The target is a bacterial tyrosine-type recombinase/integrase.

Target sequence: MFDNRKHLTSREVERLLEAIKGSRNAPRDFCLVLLMYRHGLRVSEACRLRLDQVDTKSRQLHVTRLKGGLSTTHPLRGDELRAIQKWLSVRGKLKPESKAFFVSEQKKPLHRSTVNLSRWKSFCPIASAK

Starting minibinder: DEEEEEEERREEERMLAMAMALMREVFTDIMSNFMKKMKKSGKKSAEEDILELFEILMALMDVYVED

Here is the predicted structure of the unmutated complex.
């Protein structure tokens, strides 16, 4: 029972959400971070999130866990609904081919699988920004 | 069976690649936005904010990207 589950603190999340405001993809990124935090979604779970799993009318998020975890239904708060609606407006203008809730700037999913997690940690934009 | 397991592995790899691409965009957008704010505000305060934000983003990657 001593498996640690890391999570961001509420202060860290607030700091991150504030930093997102005014950025290039603010509506998407704000929604992504907020949903991941409030519902305990991993990024891969968020990336698998489909449009039909986000029910703004009944204020429900249908969460599907990876690797046989139980699917659950979570309520959405008002601030989450506002973030979702703002992102969906932007997403609709992109006319993506995917039914994924979150899409990248390219309008299509990336089809090249050249990225791995260890490489991401070694790639640091701050080092190039000094 | 073997075919289903192999297809699930390929799907997981594709989803991981998509997640990494999305997180790279998030990371880049946030850091770029803050660099612009740093030019506008006090140097010392902005630098500390950037380092803290970088640590938060690395924590985000550690907590939410690892499976």

All structures and changes in binding here are computed, not measured.

Round 1 tries E12A/F27Y. Binder E12 has no steady partner, while F27 rests on target W120. On a quick pass, the pair is predicted to be binding-neutral, and the starting design stays the parent. Y27 only grazes target W120, F123 and C124, so its added hydroxyl seems to find little use.

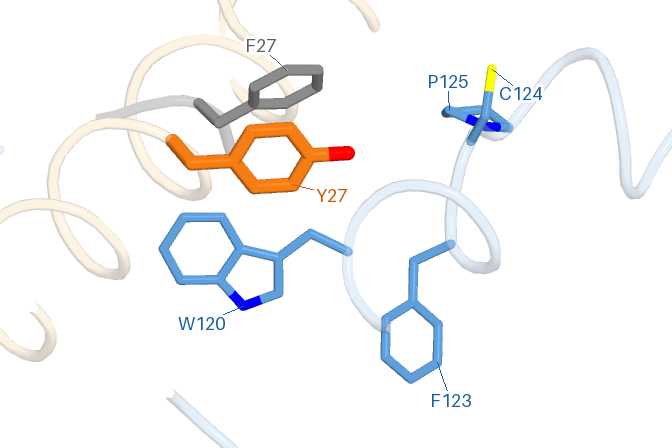
F27Y near target W120, F123 and C124, with the old side chain gray, the new one orange and target residues blue. These views use one predicted model apiece and draw its polar contacts as dashes; the description keeps to bonds found in a majority of the models.

Round 2 is A17Y/E25V. Binder A17 brushes target L110, and E25 forms a salt bridge with target R28 and a hydrogen bond to the target's E105 backbone. Grafting these onto the parent loosens its predicted grip, so both are dropped. Y17 finds no partner and V25 hardly reaches target N25 and R28. Losing the glutamate's polar bonds is a likely cost.

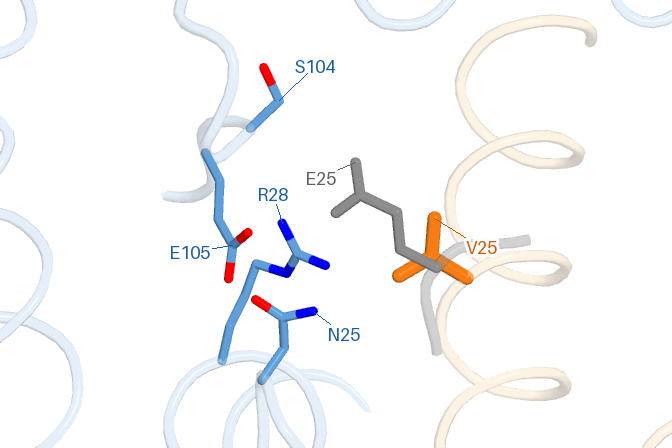
E25V beside target N25, R28, S104 and E105.

In round 3, D49Q/L60R replaces an aspartate whose backbone bonds to target R15 and a leucine lying against target L8. With both in place, modelled binding is far weaker, and the parent stays. No reliable pose emerges, possibly because arginine brings a charge onto a hydrophobic patch.

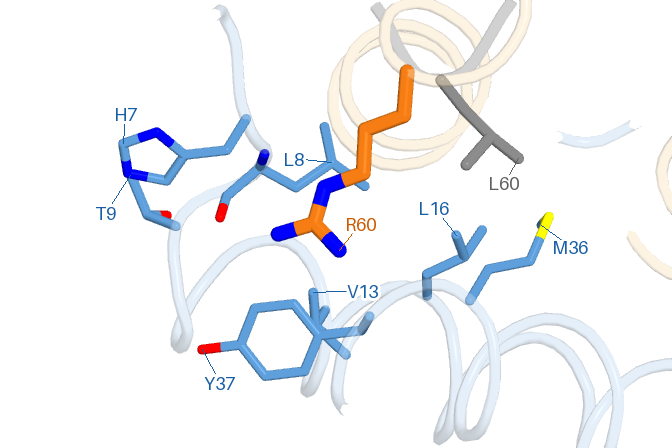
L60R laid onto the parent's pose, near target L8, L16, M36 and Y37.

Round 4 tests D29W/Y64I. Binder D29 touches target R24 and hydrogen-bonds to target N25; Y64 contacts target L8 and M36 and pairs backbones with target V43. The variant is expected to bind much worse and is discarded. Its placement is uncertain, but bulk at a polar site and loss of the tyrosine ring could both contribute.

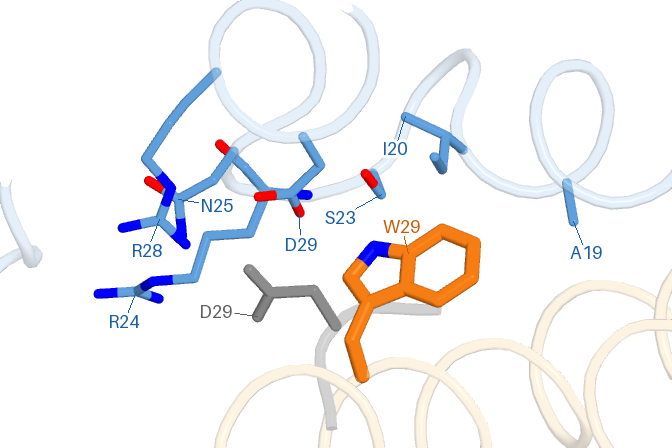
D29W laid onto the parent's pose, near target R24, N25 and D29.

Round 5 makes E11L/D67G. Binder E11 has a salt bridge to target R48, and terminal D67 skims target R42. Predicted affinity comes out behind the parent's, and neither replacement is kept. Neither new residue holds a contact, and the lost bridge may explain the drop.

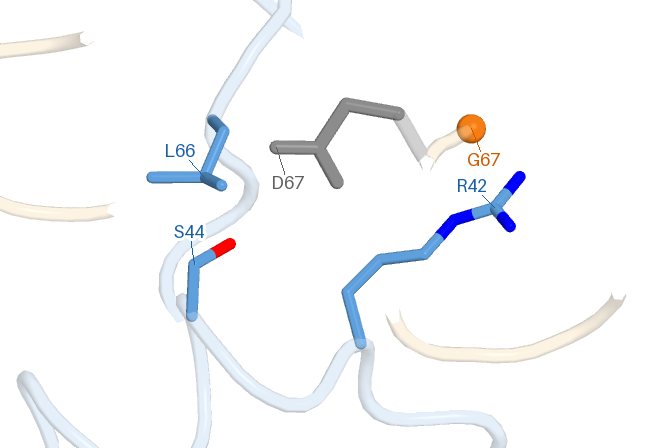
D67G with target R42, S44 and L66.

Round 6, M23Y/E25Q, changes the methionine on target V43 and the glutamate paired with target R28. The model says this greatly weakens the interface, so the parent stands. The variant cannot be placed with confidence. Tyrosine may crowd the methionine's site, and neutral glutamine cannot keep a salt bridge.

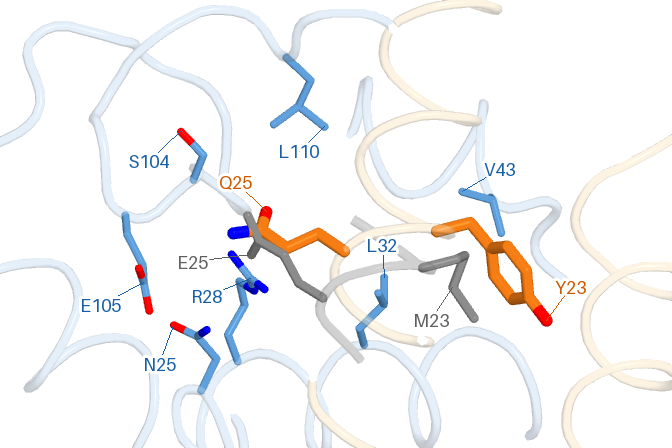
M23Y/E25Q among target R28, L32, V43 and E105.

Round 7 brings M23F/L53A, where the old side chains meet target V43 and A19, respectively. In the prediction, the pair seems to hurt binding badly and is set aside. There is again no dependable pose. A rigid ring may fit position 23 poorly, though trimming L53 could matter as much.

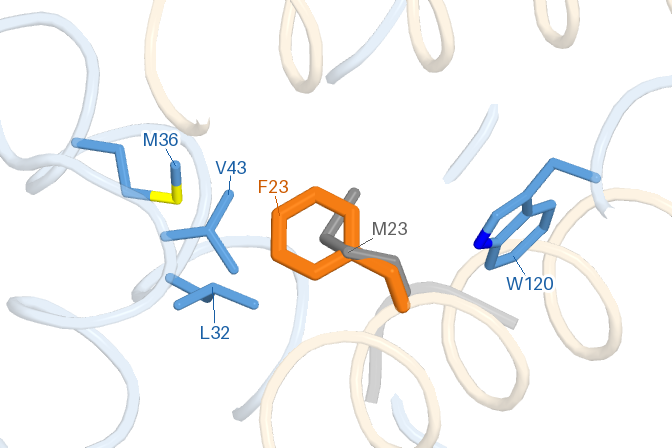
M23F with target L32, M36, V43 and W120.

Round 8 is R24L/V63I. Binder R24 lies on target W120, while V63 touches target H7 and bonds through its backbone to target R42. Adding these to the parent improves its modelled grip, and the variant becomes the parent. L24 keeps the tryptophan contact, and I63 spreads across target R5, K6, H7 and L8. An uncharged neighbor for the ring and isoleucine's extra reach are both plausible gains.

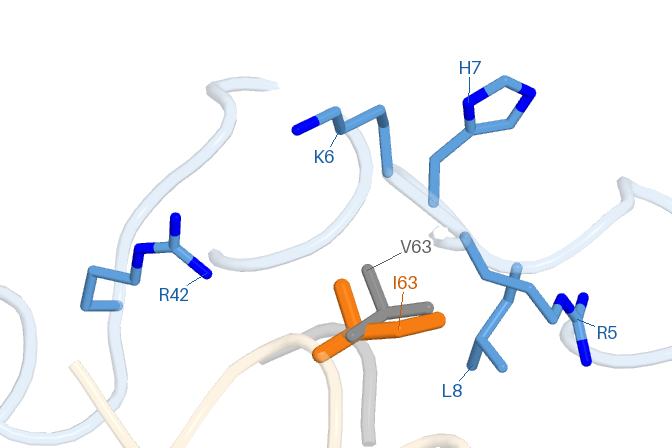
V63I with target R5, K6, H7, L8 and R42.

In round 9, A21L/I30L alters an alanine against target L110 and an isoleucine against target A19 and I20. With these replacements, computed binding is much weaker than the parent's, and both are dropped. The leucines keep the same partners, though binder Y64 loses target M36. The contacts do not readily explain so large a fall.

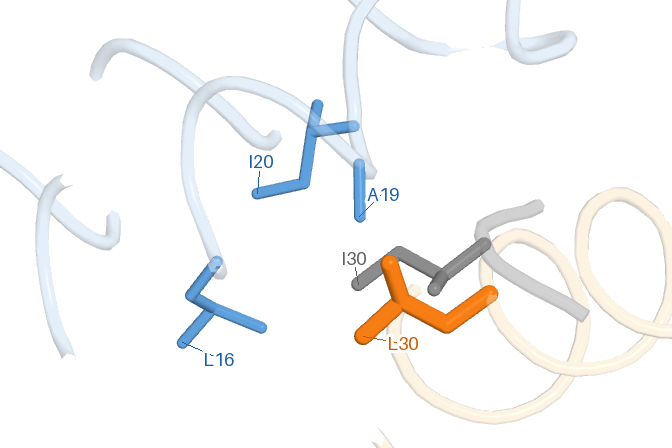
I30L beside target L16, A19 and I20.

Round 10 tries E8Y/I30L. Binder E8 forms a salt bridge with target K67, and I30 sits on target A19 and I20. The variant is predicted to bind worse and is not kept. Y8 loses the bridge, while L30 retains both partners. Leucine's shape may suit position 30 poorly, but it is never tested alone.

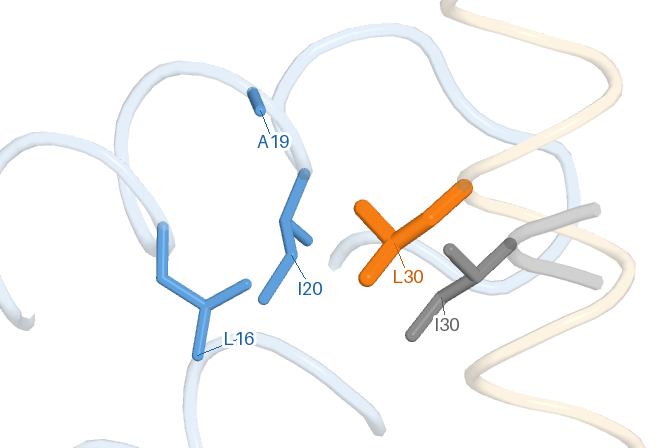
I30L with target L16, A19 and I20.

Round 11, D29S/Y64P, revisits the aspartate by target R24 and N25 and the tyrosine on target L8, M36 and V43. Set against the parent, its computed affinity falls behind, so the parent holds. S29 still bonds to target N25, but P64 has no lasting contact. Proline lacks both an aromatic ring and a backbone NH, which probably matters here.

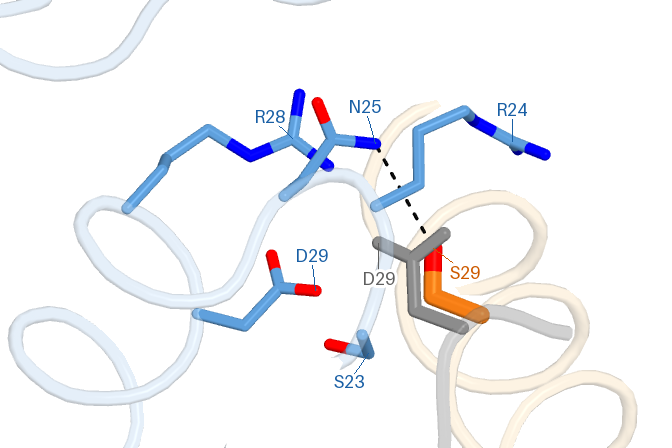
D29S near target R24, N25 and D29.

Round 12 makes D49E/Y64P, changing that same tyrosine and the aspartate whose backbone bonds to target R15. The model says the interface weakens, and the pair is rejected. E49 has no stable partner, and P64 merely brushes target R5 and R42. Binder L60 trades target L16 for V33, M36 and Y37, apparently without making up for the losses.

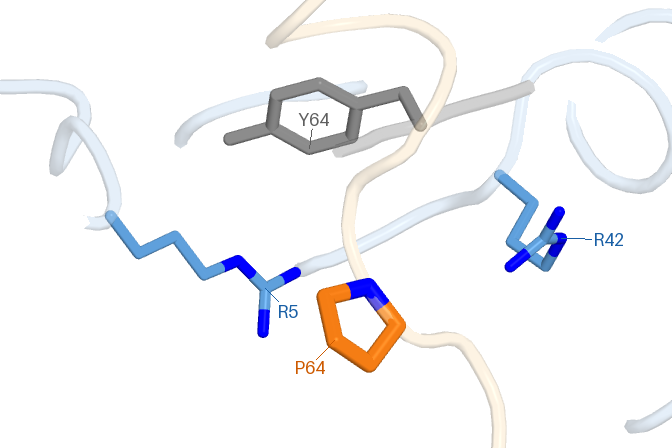
Y64P near target R5 and R42, with the parent laid onto the new pose.

Round 13 tests E52P/D67E. Binder E52 forms salt bridges with target R11 and R15, as D67 does with target R42. The pair looks binding-neutral in the model, and the parent is retained. P52 scarcely meets target R15 and E67 is free, but binder E66 gains contacts with target R42 and S44. These may compensate, or the bridges may be worth little.

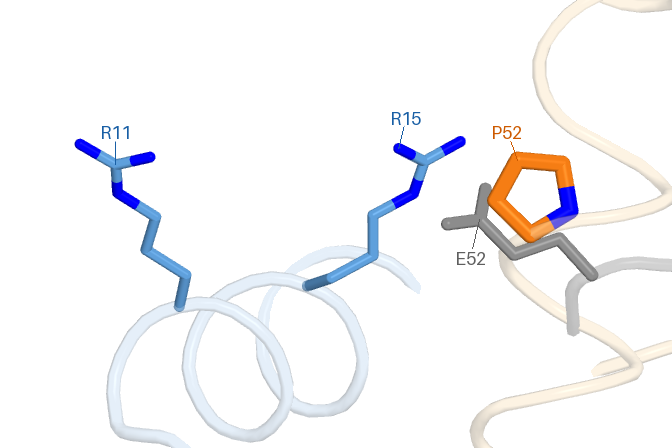
E52P beside target R11 and R15.

Round 14 is A17R/I30T. Binder A17 rests on target P109, and I30 on target A19 and I20. Grafting on the pair greatly tightens the predicted grip, giving a new parent. R17 lies near the like-charged target R112, and T30 keeps isoleucine's partners. Binder M23, F34 and L53 gain packing on target M36, A19 and L16, respectively. Threonine, β-branched like isoleucine but smaller, may let the helices settle closer, though neither replacement is isolated.

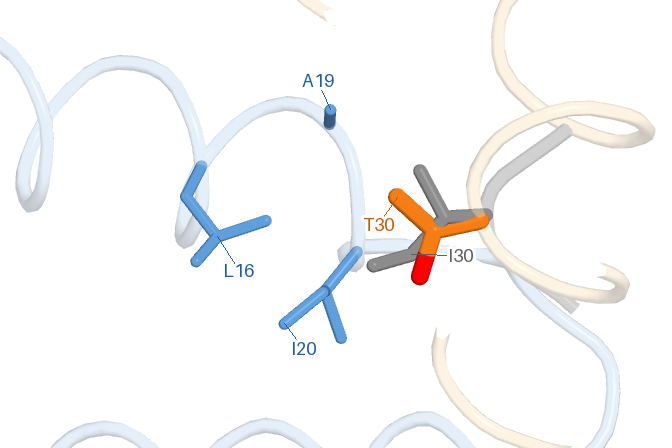
I30T with target L16, A19 and I20.

In round 15, A19G/L53M changes an alanine on target V43 and S44 and a leucine on target L16 and A19. With both in place, predicted binding is stronger, and this variant takes over as parent. G19 only skims target V43 and C47, while M53 spans target R15, L16 and A19. Binder E52, A59 and E66 also gain contacts. Methionine's flexible reach may help, as may the room glycine leaves.

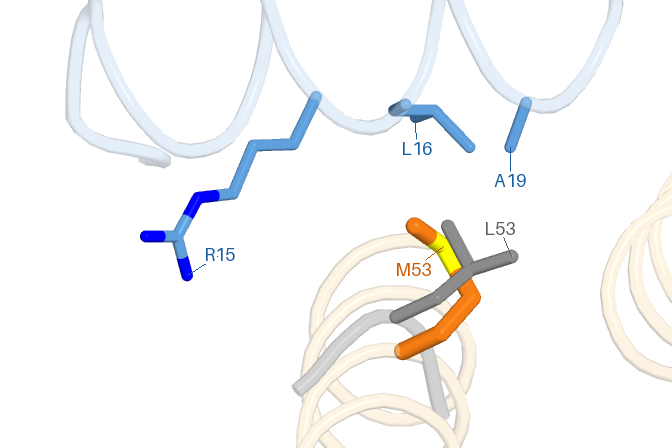
L53M with target R15, L16 and A19.

Round 16 tries A21K/L22A. Binder A21 now has no steady contact, while L22 presses on target R28 and L32. The variant is expected to bind far worse and is dropped. The pose shifts, leaving A22 on target L110 and K21 grazing target H111 and S113. Removing the leucine plausibly costs an anchor, although position 21 may also resist larger side chains.

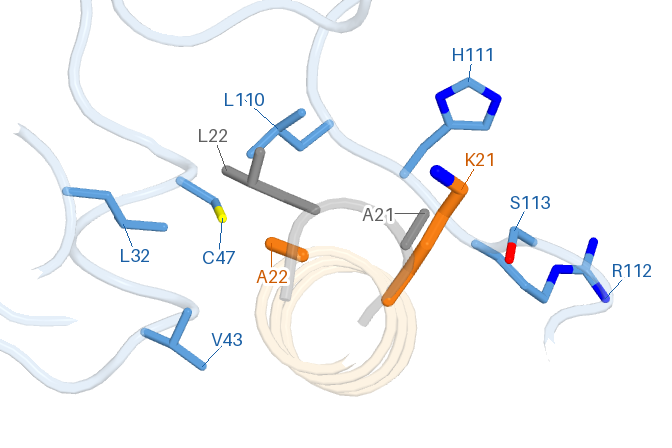
A21K/L22A near target L32, L110, H111 and S113.

Round 17, L22K/E25M, replaces that leucine on target R28 and L32 and the glutamate bridging to target R28. Modelled affinity comes out far behind, and the parent stays. No trustworthy pose is found. A lysine near the target arginine, with the acidic partner gone, may turn attraction into repulsion.

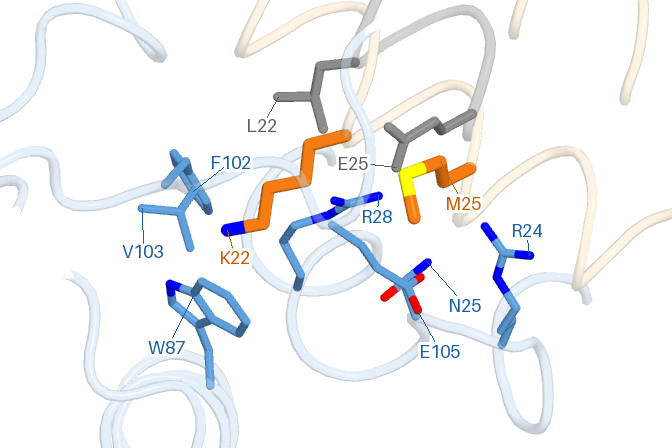
L22K/E25M laid onto the parent's pose, near target R24, N25, R28 and E105.

The best design is the round 15 variant, A17R/A19G/R24L/I30T/L53M/V63I, which is predicted to bind far better than the start.

Final sequence: DEEEEEEERREEERMLRMGMALMLEVFTDTMSNFMKKMKKSGKKSAEEDILEMFEILMALMDIYVED

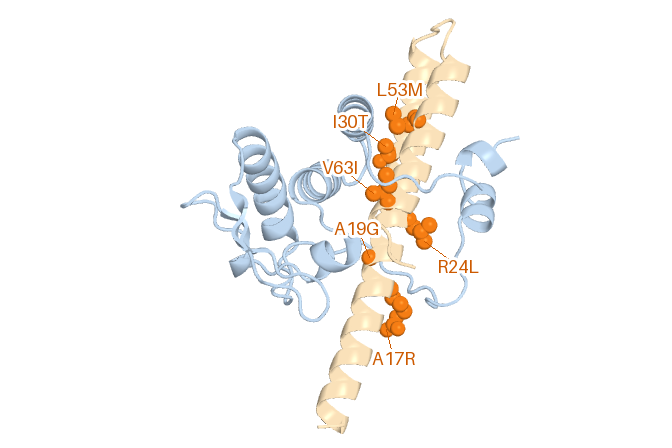
The final complex, with the target pale blue, the binder pale orange and side chains that differ from the start as orange spheres.

The predictions favor a mostly hydrophobic two-helix face with a few polar anchors, though paired replacements leave each position's share inferred. On the binder's first helix, they favor leucine at 22 against target R28 and L32, flexible methionine at 23 on target M36 and V43, and nonpolar L24 and F27 on target W120. They also favor an acid at 25 for target R28 and a compact threonine at 30 against target A19 and I20. On the second helix, methionine at 53 and leucine at 60 cover target L16, isoleucine at 63 lies along target R5 to L8, and tyrosine at 64 meets target L8, M36 and Y37 while pairing backbones with target V43.

The predicted losses argue against positive charge at binder positions 22 and 60, alanine at 22, aromatic rings at 23, neutral residues at 25, added bulk at 21 or 29, leucine at 30, and isoleucine or proline at 64.